Engineer: A tryptophan on a loop stands out in this site on a CdiI immunity protein domain-containing protein. The binder is an antibody Fv, numbered sequentially along each chain.

The target is: MRGCDVPYHLRFFFEYGVDHTPLWPGPPAAPDVDSPYGSPCELERLPISPAIRAELERLCAWYQSSLDWDYPPDPSPWPAEQWELFGQQADAVLETLRHELGDGWVVMDLRKPS

The starting design is: VH: QVQLQESGPGLVKPSETLSLTCTVSGFSIKDFLKHWVRQAPGKGLEWLGVINGTVKTKYNTPFTSRLTISVDTSKNQFSLKLSSVTAADTAVYYCARSFQGALEHWGQGTLVTVSS VL: EIVLTQSPDFQSVTPKEKVTITCRASQSVSDYLHWYQQKPDQSPKLLIKHASELESGIPSRFSGSGSGTDFTLTINSLEAEDAATYYCQQSYTRLSTFGQGTKLEIK

Analyst: That is target Trp69, where residues of both antibody chains meet. Every structure and outcome here comes from computation, with nothing measured in an experiment.

Engineer: Heavy-chain Asp31, in CDR-H1, rests against target Val18. Is Asp31 to Ser predicted to hurt binding?

Analyst: Yes, it hurts predicted binding. The variant has no reliable modelled placement, so its contacts cannot tell us whether the lost charge or the smaller size matters.

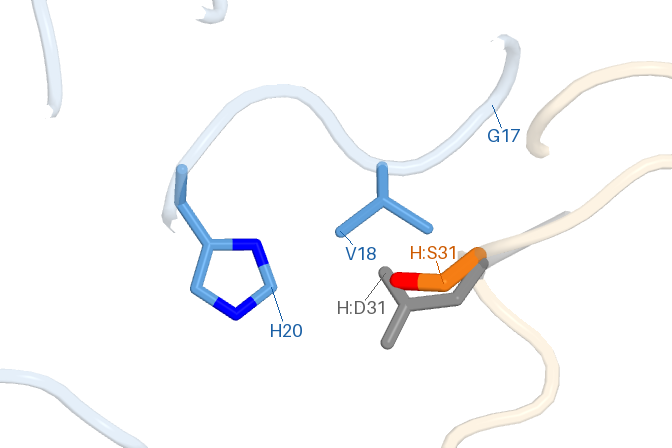
Heavy-chain Asp31 to Ser, with the old side chain in gray, the new one in orange, and target Gly17, Val18 and His20 in blue. Throughout, dashed lines are the polar contacts of just the one model drawn; the text follows the consensus of the predictions, so the two can differ.

Engineer: Heavy-chain Phe27, in the same loop, only grazes target Tyr37. Is the Phe27 to Val variant a stronger binder in the predictions?

Analyst: No, it is predicted to be far weaker, and its position on the target is uncertain. So faint a contact hardly explains that. The ring may instead support the shape of CDR-H1 in a way the smaller valine cannot.

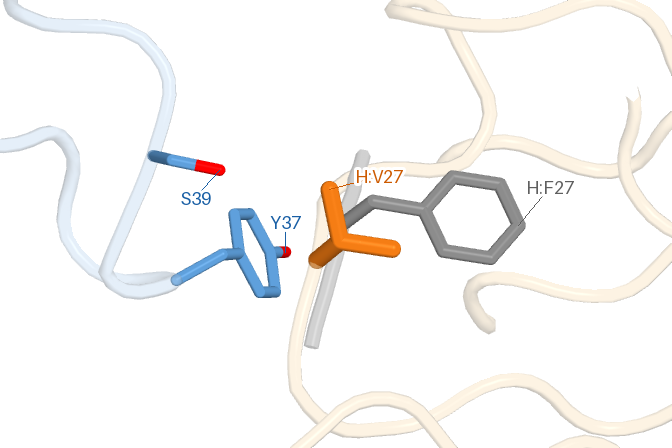
Heavy-chain Phe27 to Val, overlaid on the earlier design's pose near target Tyr37 and Ser39.

Engineer: Heavy-chain Lys56, in CDR-H2, lies against target Trp69. Would Lys56 to Tyr make a stronger or a weaker candidate?

Analyst: Much weaker, the prediction suggests. There is no dependable structure to inspect, but a flexible lysine may fit beside the tryptophan where a rigid ring does not.

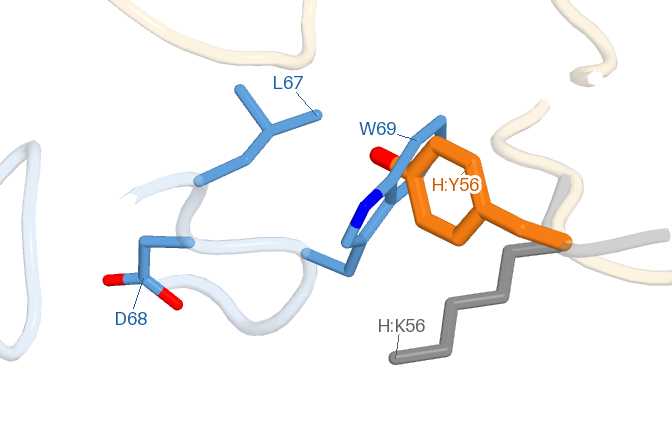
Heavy-chain Lys56 to Tyr, overlaid on the earlier design's pose near target Leu67, Asp68 and Trp69.

Engineer: Light-chain Arg94, in CDR-L3, contacts target Leu67 and Trp69. Does Arg94 to Leu hurt predicted binding?

Analyst: No, it is predicted to help greatly, and this becomes the best design so far. Leucine touches the same residues, and probably suits their nonpolar surfaces because it brings no charge to bury. Elsewhere, heavy-chain Lys58 gains a hydrogen bond to the backbone of target Trp69, while heavy-chain Val50 loses contact with that residue.

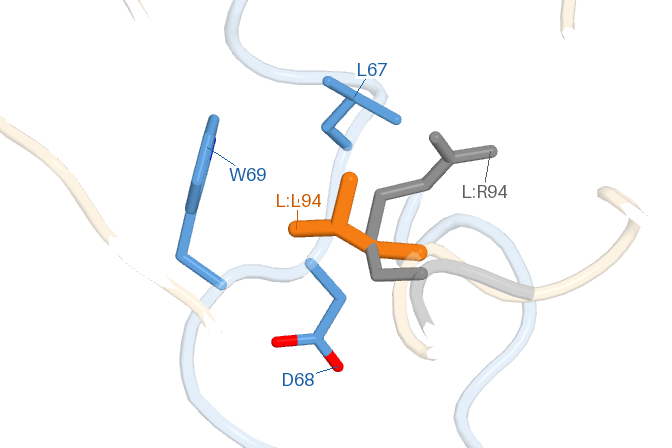
Light-chain Arg94 to Leu, beside target Leu67, Asp68 and Trp69.

Engineer: So heavy-chain Lys58, in CDR-H2, now both leans on target Trp69 and bonds to its backbone. Is the Lys58 to Ala variant expected to bind more strongly?

Analyst: Yes, it is computed to be stronger, and the substitution is carried forward. Alanine gives up the hydrogen bond but touches target Trp69 and Pro72. Heavy-chain Val50 regains its tryptophan contact, and light-chain Leu94 now meets target Pro72, with a hydrogen bond between their backbones. A small side chain seems to let this target loop settle against both chains.

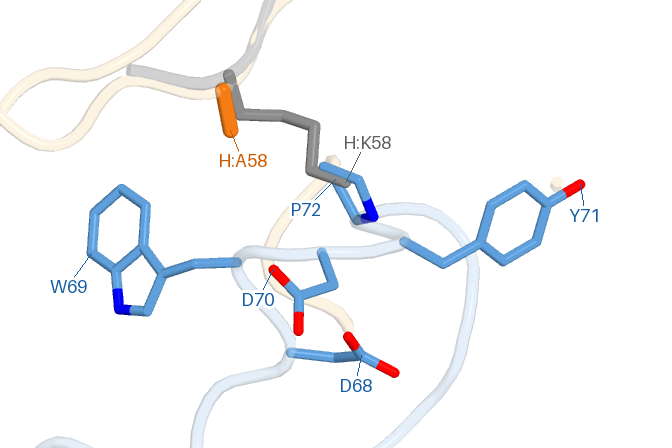
Heavy-chain Lys58 to Ala, beside the target stretch from Asp68 to Pro72.

Engineer: With heavy-chain Ala58 against target Trp69 and Pro72, would Ala58 to His be a stronger or a weaker candidate?

Analyst: Weaker, by the prediction, so alanine stays. Histidine reaches target Pro72 but no longer Trp69, which fits the idea that bulk here keeps the loop from seating well.

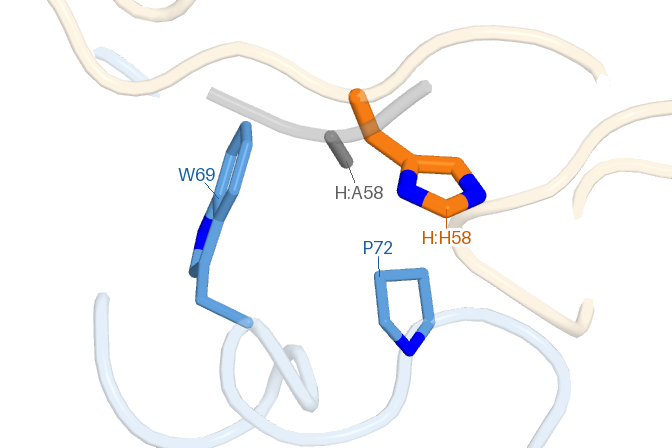
Heavy-chain Ala58 to His, beside target Trp69 and Pro72.

Engineer: Light-chain Tyr32, in CDR-L1, lies along target Lys112. Does Tyr32 to Glu hurt modelled binding?

Analyst: No, predicted binding is essentially unchanged, and tyrosine is retained. Glutamate forms a salt bridge with that lysine, apparently an even trade for the ring's packing.

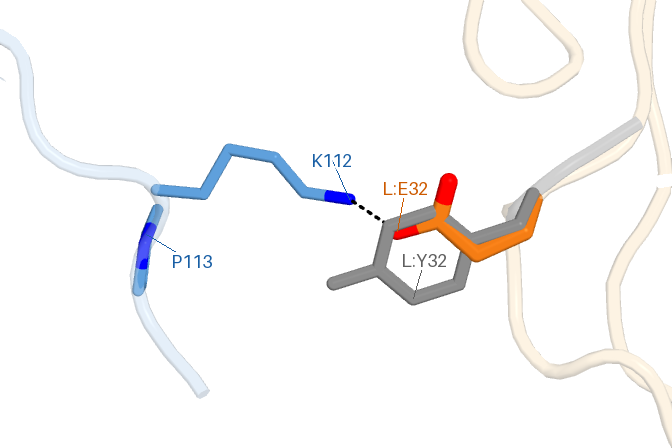
Light-chain Tyr32 to Glu, beside target Lys112 and Pro113.

Engineer: Heavy-chain Phe99, in CDR-H3, presses against target Phe13 and Glu15. Is the Phe99 to Tyr variant predicted to be a stronger binder?

Analyst: No, it is modelled as weaker. Tyrosine keeps the contact with target Phe13 but loses Glu15. Its added hydroxyl may lack room or a bonding partner, shifting the ring.

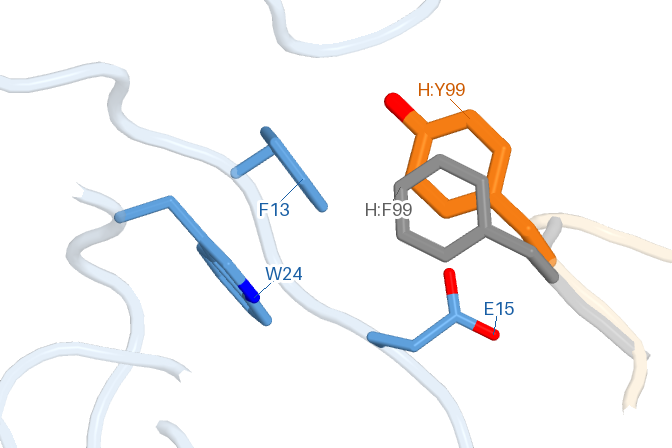
Heavy-chain Phe99 to Tyr, beside target Phe13, Glu15 and Trp24.

Engineer: Light-chain Thr93, in CDR-L3, touches target Pro73, Asp74 and Pro75. Would Thr93 to Lys give a stronger or a weaker candidate?

Analyst: A weaker one is expected. Lysine contacts target Pro73 and hydrogen bonds to its backbone, but leaves Asp74 and Pro75. Light-chain Tyr92 also loses target Pro75, and light-chain Leu94 loses its backbone bond to target Pro72. Although heavy-chain Gln100 picks up target Phe13, the poorer fit along the proline-rich loop probably outweighs the gains.

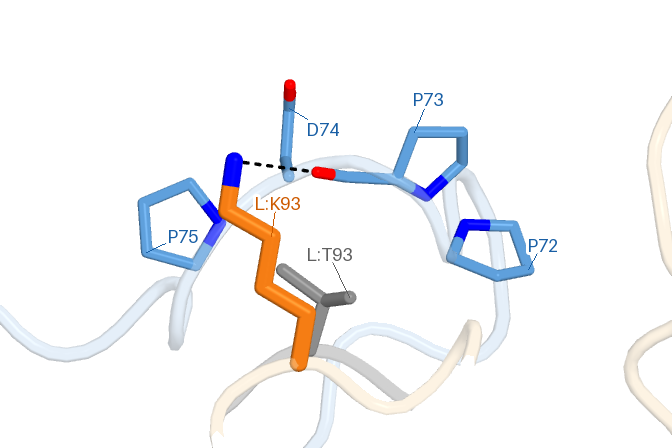
Light-chain Thr93 to Lys, beside target Pro72, Pro73, Asp74 and Pro75.

Engineer: Heavy-chain Gln100, in CDR-H3, hydrogen bonds through its backbone to target Glu15. Is Gln100 to Asn expected to hurt binding?

Analyst: Yes, predicted binding falls sharply, and no trustworthy arrangement of the complex emerges. Asparagine has the same amide on a shorter arm, so reach may matter, though the backbone bond alone does not explain the result.

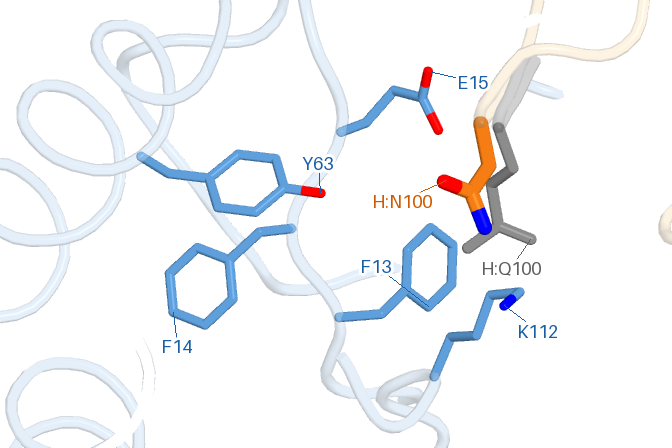
Heavy-chain Gln100 to Asn, overlaid on the earlier design's pose near target Phe13, Phe14, Glu15, Tyr63 and Lys112.

Engineer: Take that same heavy-chain Gln100, bonded to target Glu15. Is the Gln100 to Arg variant computed to be a stronger binder?

Analyst: No, it is predicted to be weaker. Arginine keeps that bond, touches target Phe13 and hydrogen bonds to the backbone of target Leu110. However, light-chain Tyr32 and His50 both lose target Lys112, perhaps because the long, positive side chain displaces it. Glutamine may offer enough reach without that disturbance.

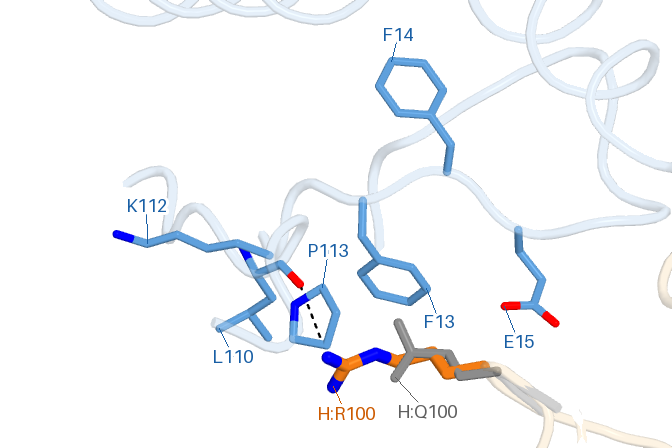
Heavy-chain Gln100 to Arg, beside target Phe13, Glu15, Leu110 and Lys112.

Engineer: Heavy-chain Leu33, in CDR-H1, sits against target Tyr16 and Trp69. Would the Leu33 to Ile variant be a stronger or a weaker candidate?

Analyst: Weaker, it seems from the prediction. Isoleucine touches the same residues, so the contacts give no explanation. Branching closer to the backbone may simply fit these rings less well.

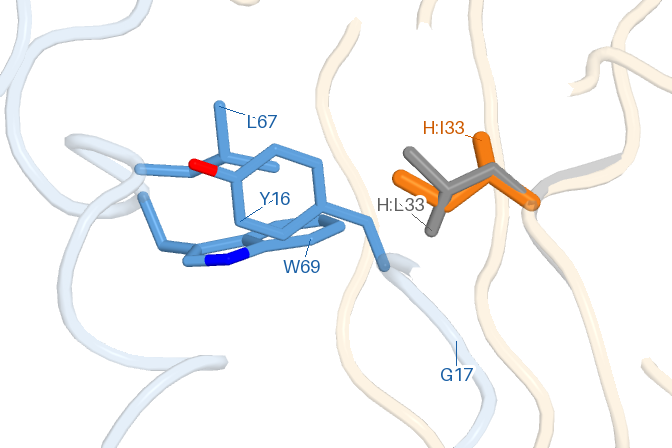
Heavy-chain Leu33 to Ile, beside target Tyr16, Gly17, Leu67 and Trp69.

Engineer: Light-chain Asp31, in CDR-L1, forms a salt bridge with target Lys112. Does Asp31 to Ser hurt computed binding?

Analyst: No, it is predicted to bind about as well, and aspartate stays. Serine makes no lasting target contact, and light-chain Tyr32 loses the lysine too. Light-chain Glu53 takes over the salt bridge, which probably compensates.

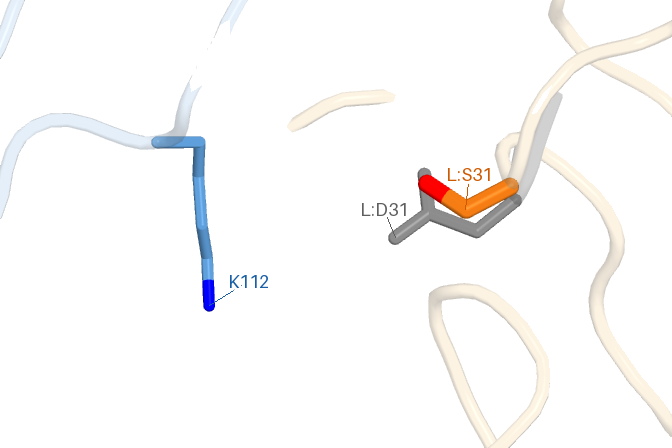
Light-chain Asp31 to Ser, beside target Lys112.

Engineer: Heavy-chain Gly101, in CDR-H3, has no consistent contact with the target. Is the Gly101 to Glu variant modelled as a stronger binder?

Analyst: Yes, it is predicted to be stronger and becomes the best design so far. Glutamate lies against target Tyr16, and heavy-chain Gln100 gains contact with target Phe13. No new salt bridge appears, so the benefit may come from filling space or steadying the loop.

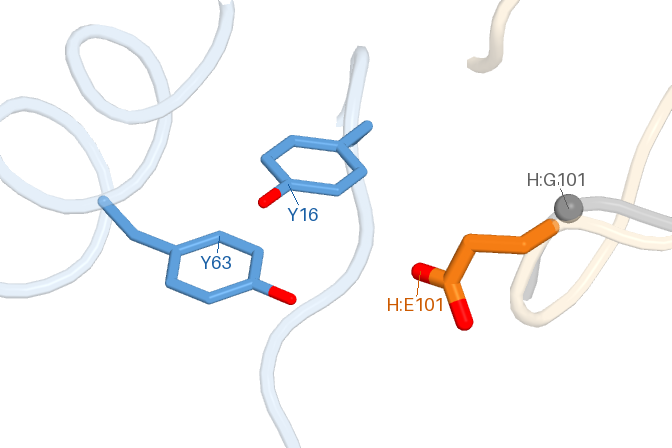
Heavy-chain Gly101 to Glu, beside target Tyr16 and Tyr63.

Engineer: Light-chain Leu94 touches target Leu67, Trp69 and Pro72, and shares a backbone hydrogen bond with that proline. Would Leu94 to Tyr make a stronger or a weaker candidate?

Analyst: Far weaker, according to the prediction. Tyrosine holds on to target Leu67 alone. In the heavy chain, Asp31 loses target Val18, Phe32 loses target Glu15, and Gln100 loses a hydrogen bond to the backbone of target Phe14. The ring may be bulky enough to shift the whole interface. With arginine also behind leucine, this position seems to suit a medium-sized nonpolar side chain.

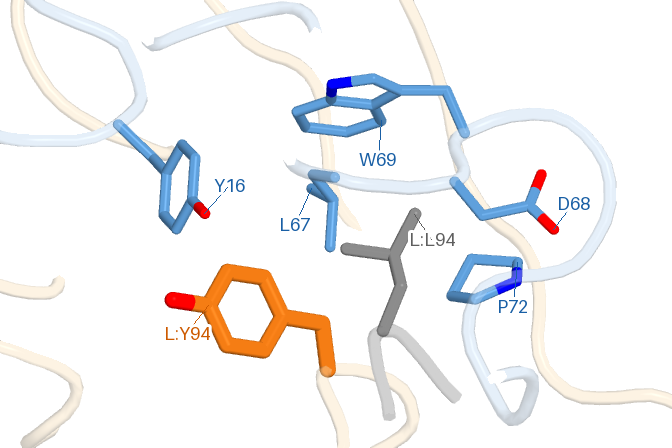
Light-chain Leu94 to Tyr, beside target Tyr16, Leu67, Asp68, Trp69 and Pro72.

Engineer: Heavy-chain Asn52, in CDR-H2, rests on target Trp69. Is Asn52 to Phe predicted to hurt binding?

Analyst: Yes, the predicted loss is large. The modelled complex is too uncertain to read contacts from, but phenylalanine may crowd the tryptophan where the compact asparagine fits.

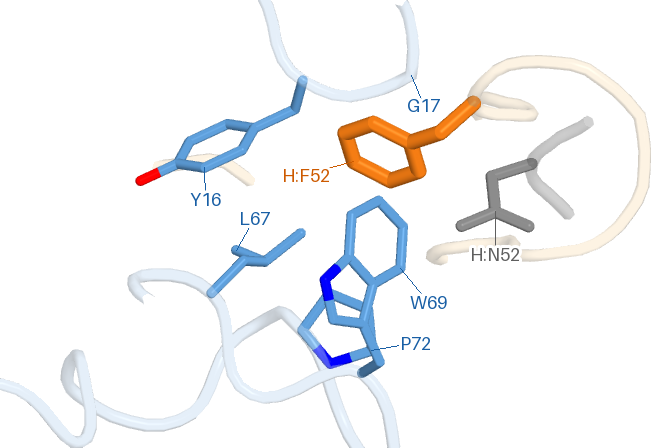
Heavy-chain Asn52 to Phe, beside target Tyr16, Gly17, Leu67, Trp69 and Pro72.

Engineer: Which design comes out best overall?

Analyst: The one combining light-chain Arg94 to Leu with heavy-chain Lys58 to Ala and Gly101 to Glu. It is predicted to bind far better than the starting design, and its interface is modelled with confidence.

Its sequence is: VH: QVQLQESGPGLVKPSETLSLTCTVSGFSIKDFLKHWVRQAPGKGLEWLGVINGTVKTAYNTPFTSRLTISVDTSKNQFSLKLSSVTAADTAVYYCARSFQEALEHWGQGTLVTVSS VL: EIVLTQSPDFQSVTPKEKVTITCRASQSVSDYLHWYQQKPDQSPKLLIKHASELESGIPSRFSGSGSGTDFTLTINSLEAEDAATYYCQQSYTLLSTFGQGTKLEIK

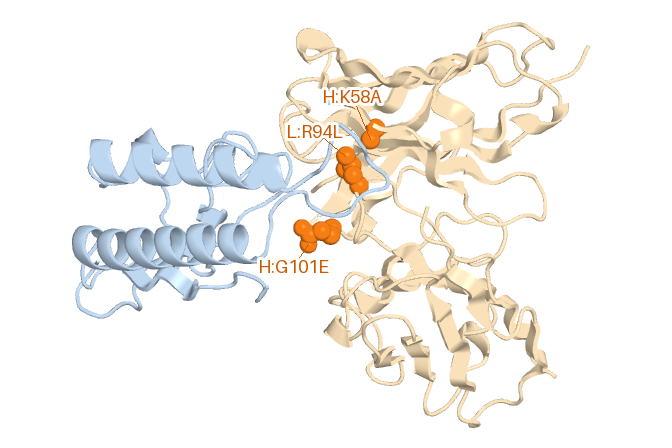
The whole final complex, with the target in pale blue, the binder in pale orange and the side chains that differ from the start as orange spheres.

Engineer: What does this target want from a binder?

Analyst: Around target Leu67, Trp69 and Pro72, the predictions favor nonpolar side chains of closely matched size: leucine at light-chain 94 and heavy-chain 33, and alanine at heavy-chain 58. Compact light-chain Thr93 continues the fit along the target's prolines.

Along target Phe13 to Val18, they favor a plain aromatic ring at heavy-chain 99, glutamine's reach and hydrogen bonds at 100, and glutamate over glycine at 101. They also favor keeping heavy-chain Phe27 and Asp31. The area around target Lys112 is more forgiving, tolerating the individual substitutions at light-chain 31 and 32.

What they disfavor is a longer, positive side chain at light-chain 93 or heavy-chain 100, and even conservative substitutions at heavy-chain 33, 99 and 100. Most consistently, they argue against adding rings around target Trp69, whether at heavy-chain 52, 56 or 58 or at light-chain 94.